Substitutions in a nanobody against 2-hydroxychromene-2-carboxylate isomerase

The target is 2-hydroxychromene-2-carboxylate isomerase from Myxococcia.

Target sequence: MDSATFDFFYDLSSPYSYLASTQLRGISERTGARPRLYPITLGGLRKATGHQIPPPQQLSYMAQDTARWAQKYGVPMQIPKAFPVSTILPLRTVVAAARNGGGERAMQALFRAYWGEGEDISDPALVERVLRDASLDGKRLVAMAAEQDVKDELRKNTDLALARGVFGVPTIFVGERSFWGNDRLEFVESALRQAPLAK

Starting nanobody, numbered sequentially rather than by an antibody scheme: QLQLVESGGGLVQPGGSLRLSCEASGSFSSINISAWYRQAPGKQRELVAWITLGGSTEYADSVKGRFTISRDNAKNTVYLQMNSLRPEDTAIYYCAALLVEDNRASFHWGKGTPVTVSS

Predicted starting complex, target first:
């Protein structure tokens, strides 16, 4: 019953979402809280908010900054050679996997493939293999990514993010308090230790 | 080292068209993102359009439907087709590129090409 939760909004295209995702288990172990995972499309957020893609010089800085965070966390980090790729297909496979409790496993595997190993997660054959290696039915999940209800669910997650004021990822909510960015996880953990459970 | 050279700017009347080109030269394997920026007098440089290695495109709201970015990989050249030009499009247009090589991302600017839209 005492199952505090926090909401994690992300896109696989975000290297900071990857970095934050590598820390969620530790936060859960230290606080007892469980993450609720919301895959969304960053492109959908930008279209709805009018925010621009960061300028190339900011992207160059982000490559250095994410490498520093990856070293601090002790996790693998690579800039994919095919960067940037569409993450629509793999995000839909995560939505599909979540229907049978596989959403976190799918997210973690695809994040590691893209940002850890530098693989092209826009490739359906690669997504199928990554999911299969994570003990998921990769062939079925890739097929389900084409189904309208899966497409609609990803869109609905993105609409939910917008309705809650999300403008970038990763964004974490503890109750109604929002924290944007991998560099806010310390405050997320503090909030989980101090706040009573949301009902 | 990567060099970016823009061409195709000039003076054009409102409603007219121009095609900007940006040729990349030097030592590089591939360009992951090619972009066009512009800077009007007294304003900050702003993104106009970009195209990824995989062909995905993005446009500023102010140019959607009028401008088209494209890429010819064989020529290492990126184009900006600008139609239905308005006086508000007057700016120096800059080519930009993001490269990912040896697990590093590097950002490069061209020198710019002026575009003036005036009657």
């Amino acid at each position: 019953m005492d199952s505090a939760t926090f909401d994690f909004f992300y896109d696989l295209s975000s290297p900071y979402s990857y970095l934050a995702s590598t820390q969620l288990r530790g936060i859960s172990e230290r606080t007892g809280a469980r993450p609720r995972l919301y895959p969304i499309t960053l492109g959908g957020l930008r279209k709805a908010t009018g925010h621009q893609i960061p300028p190339p010089q900011q992207l160059s800085y982000m490559a250095q900054d994410t490498a520093r965070w990856a070293q601090k966390y002790g996790v693998p980090m690579q800039i994919p050679k095919a960067f940037p790729v569409s993450t629509i297909l793999p995000l839909r496979t995560v939505v599909a996997a979540a229907r049978n409790g596989g959403g976190e496993r799918a997210m973690q595997a695809l994040f590691r493939a893209y940002w850890g190993e530098g693989e092209d997660i826009s490739d359906p054959a690669l997504v199928e293999r990554v999911l299969r290696d994570a003990s998921l039915d990769g062939k079925r999940l890739v097929a389900m990514a084409a189904e309208q209800d899966v497409k609609d669910e990803l869109r609905k997650n993105t609409d939910l993010a917008l309705a809650r004021g999300v403008f970038g990822v990763p964004t974490i909510f503890v109750g109604e308090r929002s924290f944007w960015g991998n560099d806010r996880l310390e405050f997320v953990e503090s909030a989980l230790r101090q706040a009573p459970l949301a009902k | 080292q990567l060099q970016l050279v823009e061409s195709g700017g000039g003076l054009v009347q409102p409603g007219g068209s121009l095609r900007l080109s940006c040729e990349a030269s030097g030592s590089f394997s591939s360009i992951n993102i090619s972009a066009w920026y512009r800077q009007a007098p007294g304003k900050q440089r702003e993104l106009v359009a970009w195209i990824t290695l995989g062909g995905s495109t993005e446009y500023a709201d102010s140019v959607k439907g009028r401008f088209t970015i494209s890429r010819d990989n064989a020529k290492n050249t990126v184009y900006l087709q600008m139609n239905s030009l308005r006086p508000e499009d007057t700016a120096i247009y800059y080519c930009a590129a993001l490269l990912v090589e040896d697990n590093r991302a590097s950002f490069h600017w061209g020198k710019g090409t002026p575009v003036t839209v005036s009657s």

All structures and binding changes described here are computed predictions, not experimental observations.

Trial 1 changes binder leucine 53 to glutamine, in CDR2. The modelled interface is plausibly as stable as before. Leucine only grazes target Lys81, whereas glutamine hydrogen bonds to the backbone of target Ala82 and Phe83. The new bonds may just repay the cost of taking an amide out of water. The starting design remains the template, the sequence on which the next trial builds.

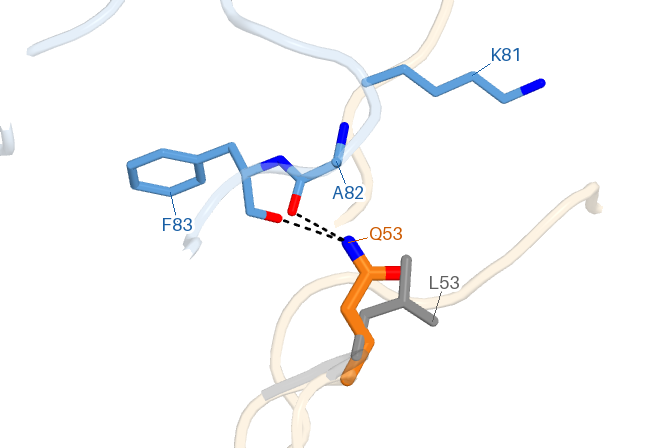
Leucine 53 to glutamine, with the old side chain in gray, the new one in orange, and target Lys81, Ala82 and Phe83 in blue. Throughout, dashed lines are the polar contacts of just the one model drawn; the description keeps to bonds found in a majority of the models.

Trial 2 changes tryptophan 50 to leucine, also in CDR2. With this substitution in place, the binder is predicted to match the template. Both side chains rest against target Ile53, which suggests that a smaller hydrophobic group can supply this contact. Tryptophan stays in the template.

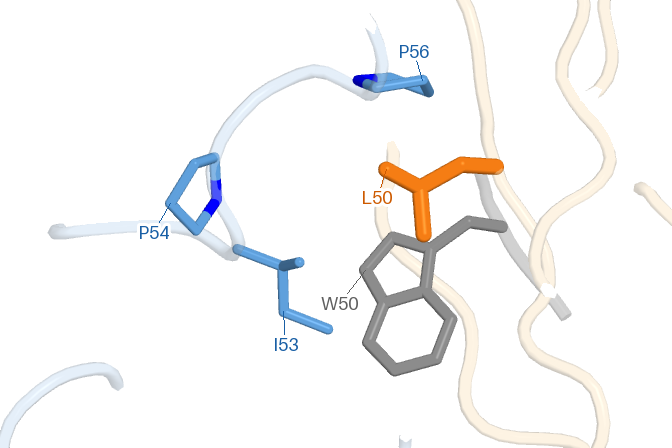
Tryptophan 50 to leucine, with target Ile53, Pro54 and Pro56.

Trial 3, asparagine 103 to aspartate in CDR3: a worse predicted binder. Both residues lie against target Gln78, but only asparagine hydrogen bonds to the backbone of target Ile79. Aspartate has nearly the same shape but carries a charge and lacks a side-chain donor, so the missing bond is the likely cause. The substitution is dropped.

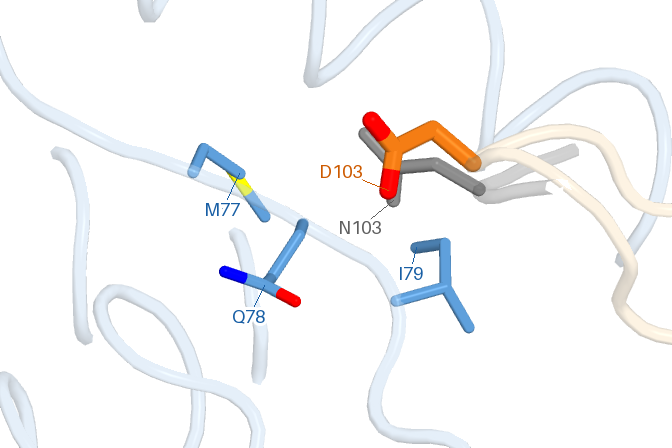
Asparagine 103 to aspartate, beside target Met77, Gln78 and Ile79.

Trial 4 combines glycine 54 to arginine in CDR2 with asparagine 103 to glycine, arginine 104 to lysine and alanine 105 to methionine in CDR3. Once these are introduced, the nanobody is predicted to bind more tightly. Binder position 54, previously without a lasting contact, now meets target Val85 and forms a salt bridge with target Asp120. Binder Gly103 gives up target Gln78 but bonds to target Ile79 backbone to backbone, while position 104 still only brushes that residue.

Where alanine made a backbone hydrogen bond to target Ser60, binder Met105 spreads across target Leu59, Ser60, Ala63, Ile79 and Phe83. A long, flexible, nonpolar side chain seems well suited to this mostly hydrophobic patch, though the gain cannot be assigned to any one substitution. All four enter the template.

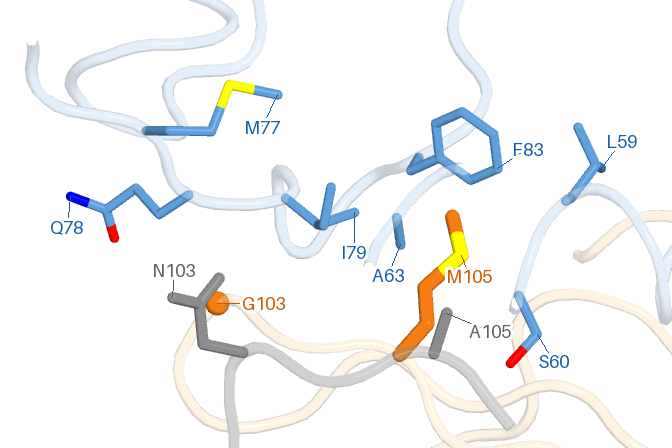
Alanine 105 to methionine and asparagine 103 to glycine, among target Leu59, Ser60, Ala63, Gln78, Ile79 and Phe83.

Trial 5 changes threonine 52 to leucine and glutamate 58 to aspartate in CDR2, with valine 100 to isoleucine and methionine 105 to alanine in CDR3. Modelling suggests a large loss of affinity. Binder Leu52 keeps the contact with target Pro84, and binder Ile100 keeps target Ile79 but loses Lys81. The shorter aspartate scarcely reaches target Ile53, and alanine leaves most of methionine's patch uncovered, just skimming target Ser60 and Ala63. Binder Leu98 also leaves target Pro56. The two shortened side chains are reasonable suspects, but neither is tested alone. The template stands.

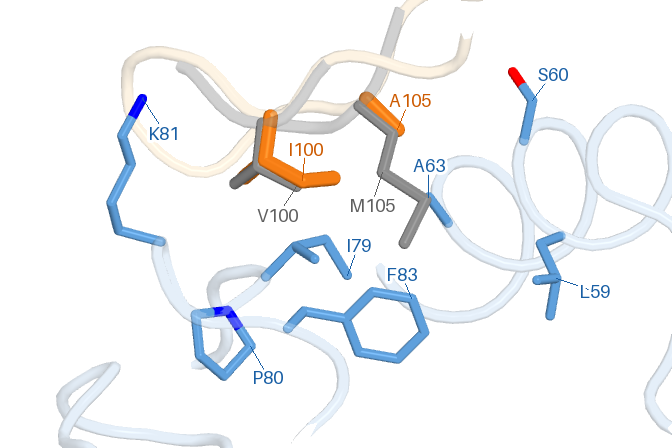
Methionine 105 to alanine and valine 100 to isoleucine, with target Leu59, Ser60, Ala63, Ile79, Lys81 and Phe83.

Trial 6 changes arginine 54 to phenylalanine. The computed interface is plausibly less stable. The ring keeps the contact with target Val85 and adds target Pro84, but the salt bridge to target Asp120 is gone. Packing by a flat, bulky ring apparently does not make up for what arginine provides, and the template keeps arginine.

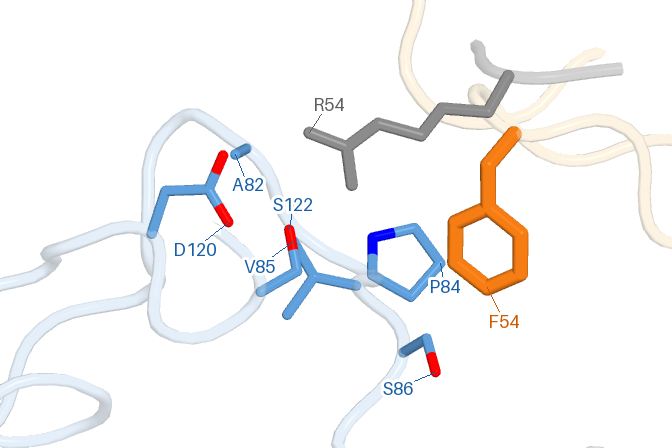
Arginine 54 to phenylalanine, near target Pro84, Val85 and Asp120.

Trial 7 changes serine 30 to glycine, in CDR1. With glycine in place, the binder appears to equal the template in the model. Serine makes only glancing contact with target Lys81, and glycine has no persistent partner, so there is probably little to lose at this edge of the interface. The substitution is not carried forward.

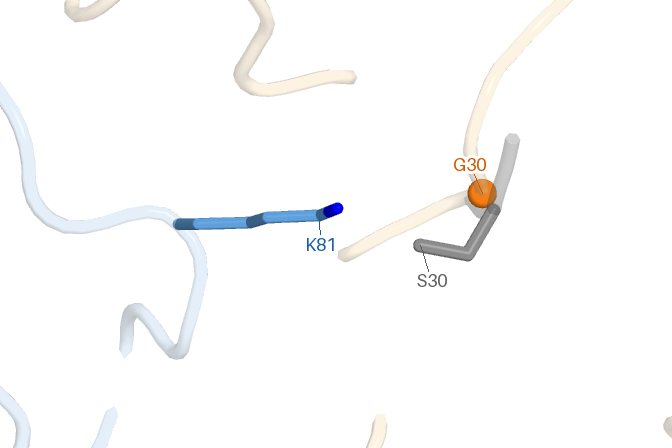
Serine 30 to glycine, next to target Lys81.

Trial 8 changes isoleucine 33 to leucine, also in CDR1. Predicted binding becomes neither tighter nor weaker. The side chain keeps target Pro84 and trades target Pro56 for Ile53 as the nanobody shifts on the surface. Binder Leu98 gains target Phe83, while binder Leu47 loses target Pro55 and Pro56, and binder Trp50 also loses that second proline. These hydrophobic gains and losses may roughly cancel. Isoleucine stays.

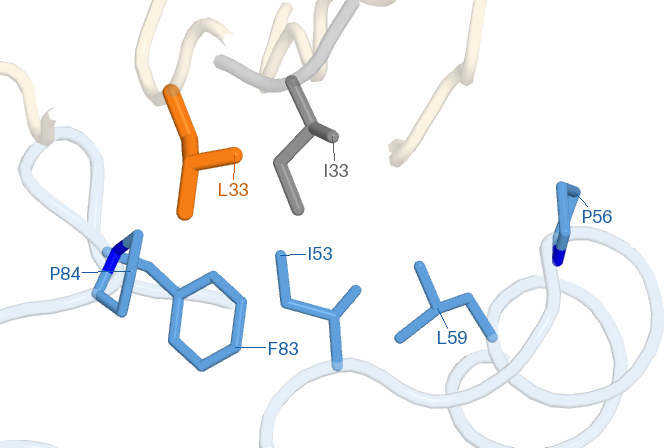
Isoleucine 33 to leucine, with target Ile53, Pro56, Leu59, Phe83 and Pro84.

Trial 9, glycine 103 to leucine: a worse binder by prediction. Leucine leans on target Gln78, but the backbone hydrogen bond with target Ile79 disappears. New packing of binder framework residue Tyr37 against target Pro55 and Pro56 does not appear to compensate. As with aspartate at this position, the result suggests that the bond matters more than covering the neighbouring glutamine. Glycine is retained.

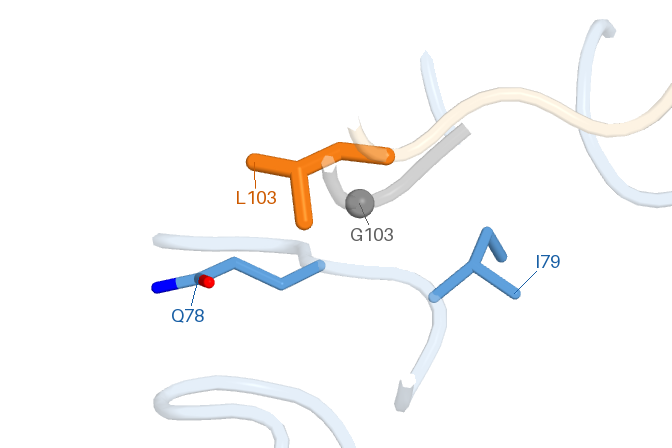
Glycine 103 to leucine, beside target Gln78 and Ile79.

Trial 10 changes tryptophan 50 to tyrosine and arginine 54 to tyrosine in CDR2, with serine 106 to tyrosine and phenylalanine 107 to asparagine in CDR3. Modelling suggests that the binder loses affinity. Binder Tyr50 holds target Ile53 but not Pro56 or Leu59, and binder Tyr54 holds target Val85 without the salt bridge. Position 106 loses its faint contact with target Ser60. Position 107 exchanges packing against target Pro56 and Gln57 for a hydrogen bond to that serine.

Elsewhere, binder Trp109 gains target Gln57 and binder Ile33 loses target Pro56. Thinner nonpolar cover around this proline may contribute, although the substitutions cannot be separated. None is kept.

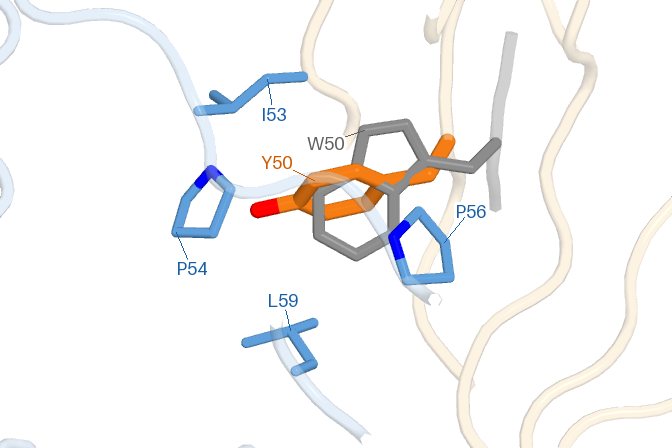
Tryptophan 50 to tyrosine, with target Ile53, Pro54, Pro56 and Leu59.

Trial 11 changes tryptophan 50 to valine. The predicted interface is plausibly about as stable as the template's. Valine retains target Pro56 but loses Ile53 and Leu59. Meanwhile, binder Tyr37 packs against and hydrogen bonds to target Gln57, and binder Glu58 bonds to the backbone of target Ile53. Neighbouring residues seem able to compensate for a smaller side chain here. The template is unchanged.

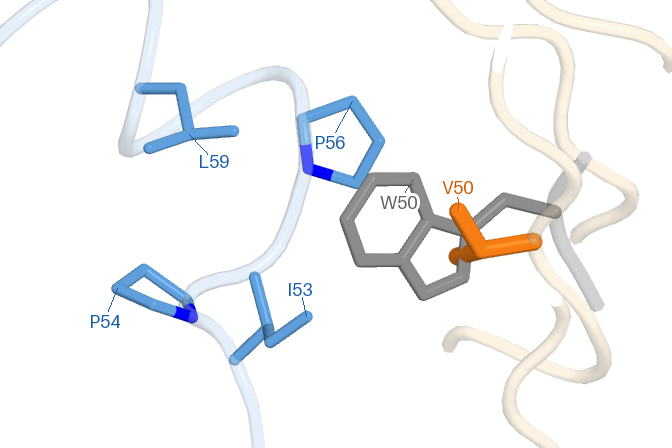
Tryptophan 50 to valine, with target Ile53, Pro54, Pro56 and Leu59.

Trial 12 changes leucine 98 to tryptophan, valine 100 to serine, lysine 104 to glutamine and phenylalanine 107 to arginine, all in CDR3. With these in place, the binder is expected to underperform the template. Binder Trp98 and Ser100 add hydrogen bonds to the backbones of target Pro56 and Ile79, respectively. However, serine loses target Lys81, glutamine loses a marginal touch on target Ile79, and arginine does not replace phenylalanine's contacts with target Pro56 and Gln57.

Binder Met105 also slips off target Ala63, while binder Tyr37, Trp50 and Arg54 gain target Gln57, Pro55 and Ser86, respectively. One reading is that the added contacts do not repay the nonpolar packing lost from CDR3. The set is dropped.

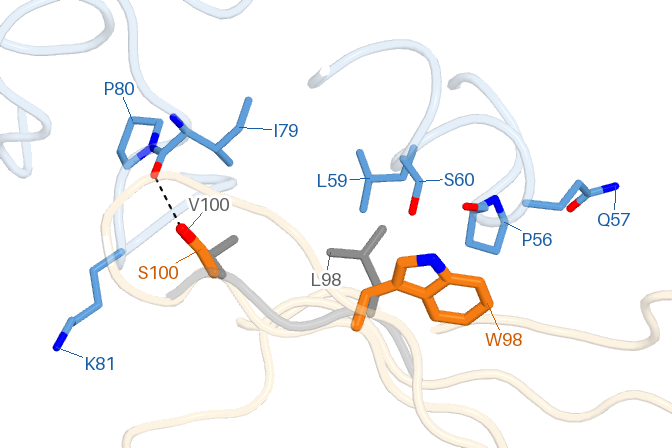
Valine 100 to serine and leucine 98 to tryptophan, near target Pro56, Gln57, Ile79 and Lys81.

Trial 13, glutamate 58 to valine: a worse binder in the model. Glutamate lies along target Ile53, which valine hardly reaches. Aspartate falls similarly short in trial 5, so this contact probably depends on side-chain length more than on charge or hydrophobicity alone. Glutamate stays.

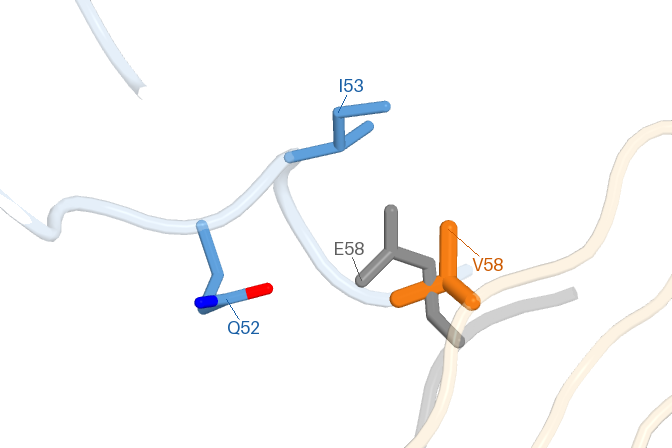
Glutamate 58 to valine, beside target Gln52 and Ile53.

Trial 14 changes isoleucine 33 to tryptophan. Once it is introduced, predicted binding weakens. Tryptophan keeps target Pro84 but loses Pro56, and the nanobody settles into a different position. Binder Leu47 moves from target Pro55 and Pro56 to target Ile53, and binder Trp50 leaves target Pro56. Binder Leu98 and Trp109 pick up target Phe83 and Pro56, respectively. Leucine at position 33 also moves the binder, with no predicted penalty, so the bulk of the indole is a likelier cause than movement itself. The template keeps isoleucine.

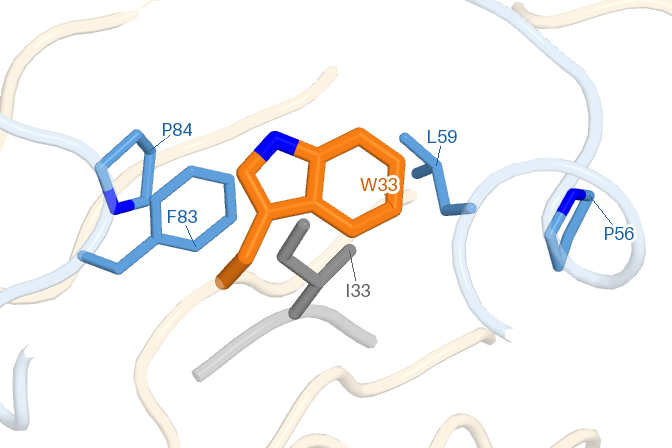
Isoleucine 33 to tryptophan, with target Pro56, Leu59, Phe83 and Pro84.

Trial 15 changes arginine 54 to isoleucine. The modelled interface is plausibly more stable. Isoleucine gives up the salt bridge to target Asp120 and sits against target Pro84 as well as Val85. Binder Ile33 gains target Leu59, and binder Tyr37 gains packing and a hydrogen bond with target Gln57, while binder Trp50 loses target Ile53.

The salt bridge thus appears dispensable. Phenylalanine touches the same proline and valine yet fares worse, so the difference may lie in the fit of a compact, branched side chain or in the accompanying adjustments elsewhere. Ile54 joins the template.

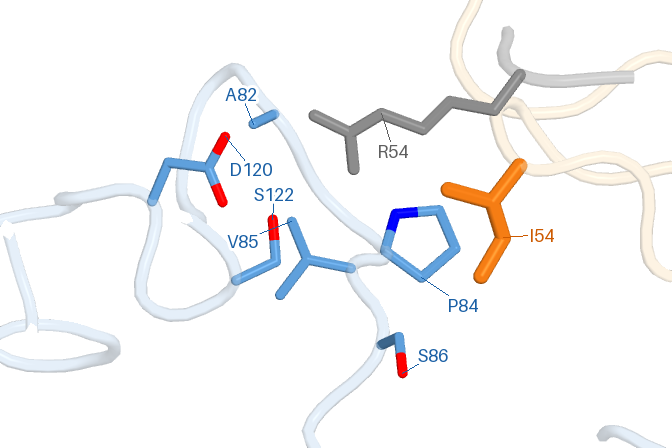
Arginine 54 to isoleucine, near target Pro84, Val85 and Asp120.

Trial 16 changes leucine 53 to isoleucine, isoleucine 54 to asparagine, glutamate 58 to aspartate and glycine 103 to threonine. Modelling suggests that affinity falls sharply. Binder position 53 remains in only light contact, and binder Asn54 swaps packing against target Pro84 and Val85 for a hydrogen bond to the proline's backbone. Aspartate loses glutamate's hold on target Gln52 and Ile53, including a bond to the isoleucine's backbone. Threonine touches target Gln78 but lacks the bond to target Ile79.

Binder Ile33 also loses target Pro56 and Leu59, binder Tyr37 trades its bond to target Gln57 for contact with target Pro56, and binder Trp50 regains target Ile53. The losses at positions 58 and 103 echo earlier single substitutions, and several effects probably add up. Nothing is carried forward.

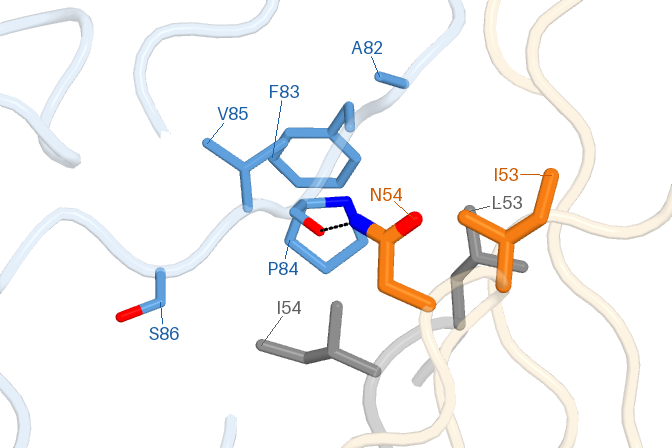
Isoleucine 54 to asparagine and leucine 53 to isoleucine, along target Ala82 through Ser86.

Trial 17 changes leucine 53 to arginine. With arginine in place, the design is predicted to outbind the template. Leucine only skims target Ala82, Phe83 and Pro84. Arginine lies against all of them and hydrogen bonds to the backbone at the alanine and the proline. Its long aliphatic stem and donor-rich tip probably suit a loop offering both nonpolar surface and free carbonyls; glutamine, on the starting design, supplies bonds without the packing and brings no gain. The improvement comes even though binder Ile33, Leu98 and Met105 lose target Pro56, Leu59 and Ile79, respectively. Arg53 joins the template.

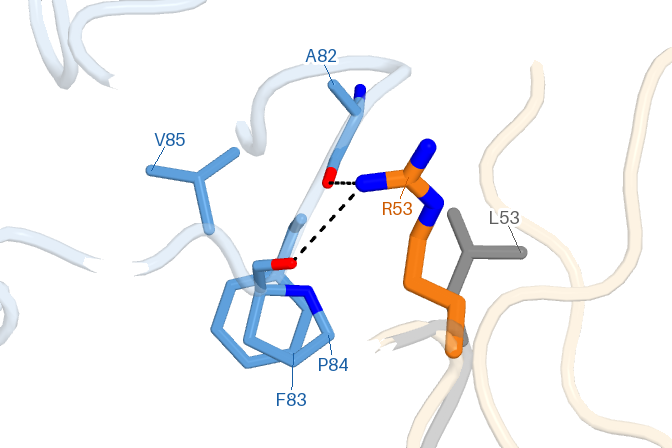
Leucine 53 to arginine, along target Ala82, Phe83, Pro84 and Val85.

Trial 18, leucine 98 to phenylalanine: a worse predicted binder. Either residue contacts target Pro56, but with the ring present, binder Ile33 loses target Leu59, binder Met105 loses target Phe83, and binder Trp50 loses its hydrogen bond to the backbone of target Pro54. The larger, stiffer side chain may disturb its neighbours while finding no new partner of its own. Leucine stays.

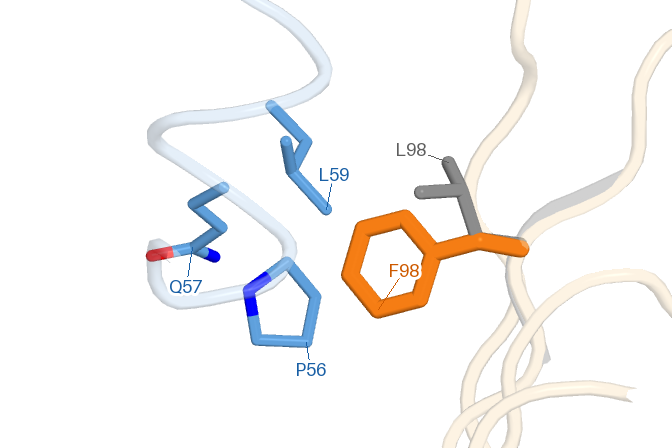
Leucine 98 to phenylalanine, with target Pro56, Gln57 and Leu59.

The best design overall is the template from trial 17. It differs from the start by Arg53, Ile54, Gly103, Lys104 and Met105, is predicted to be a far better binder, and has a confidently modelled interface.

Final sequence: QLQLVESGGGLVQPGGSLRLSCEASGSFSSINISAWYRQAPGKQRELVAWITRIGSTEYADSVKGRFTISRDNAKNTVYLQMNSLRPEDTAIYYCAALLVEDGKMSFHWGKGTPVTVSS

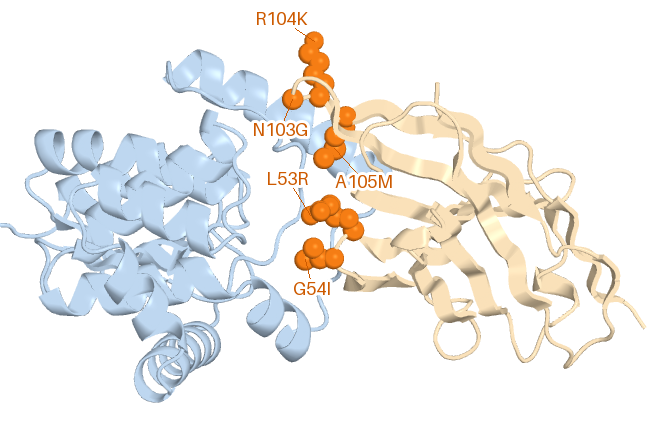
The whole final complex, with the target in pale blue, the binder in pale orange and the side chains that differ from the start as orange spheres.

The predictions favor a binder that covers two stretches of the target, Gln52 to Ala63 and Ile79 to Val85, with well-fitted nonpolar groups while hydrogen bonding to exposed loop backbone. In CDR2, they favor arginine at binder position 53, which both packs and bonds along target Ala82 to Pro84, and a compact, branched hydrophobe at position 54 against target Pro84 and Val85. Position 58 appears to need glutamate's reach to target Ile53.

In CDR3, they favor a residue at position 103 that preserves the hydrogen bond to target Ile79, as glycine and asparagine do, and leucine over phenylalanine at position 98. Binder Met105 on target Leu59, Ala63 and Phe83, binder Val100 on target Ile79 and Lys81, and binder Phe107 on target Pro56, Gln57 and Ser60 also look useful, though that evidence comes only from combined substitutions. Binder Asn32, Tyr37, Leu47, Thr52 and Tyr59 make further contacts whose individual worth is untested.

There is some latitude: binder position 30 accepts glycine, position 33 accepts leucine, and position 50 accepts leucine or valine, all without predicted gain. The predictions disfavor aromatic bulk at positions 33, 54 and 98, shorter side chains at 58, and aspartate or leucine at 103. More tentatively, they disfavor giving up established nonpolar packing for an extra hydrogen bond.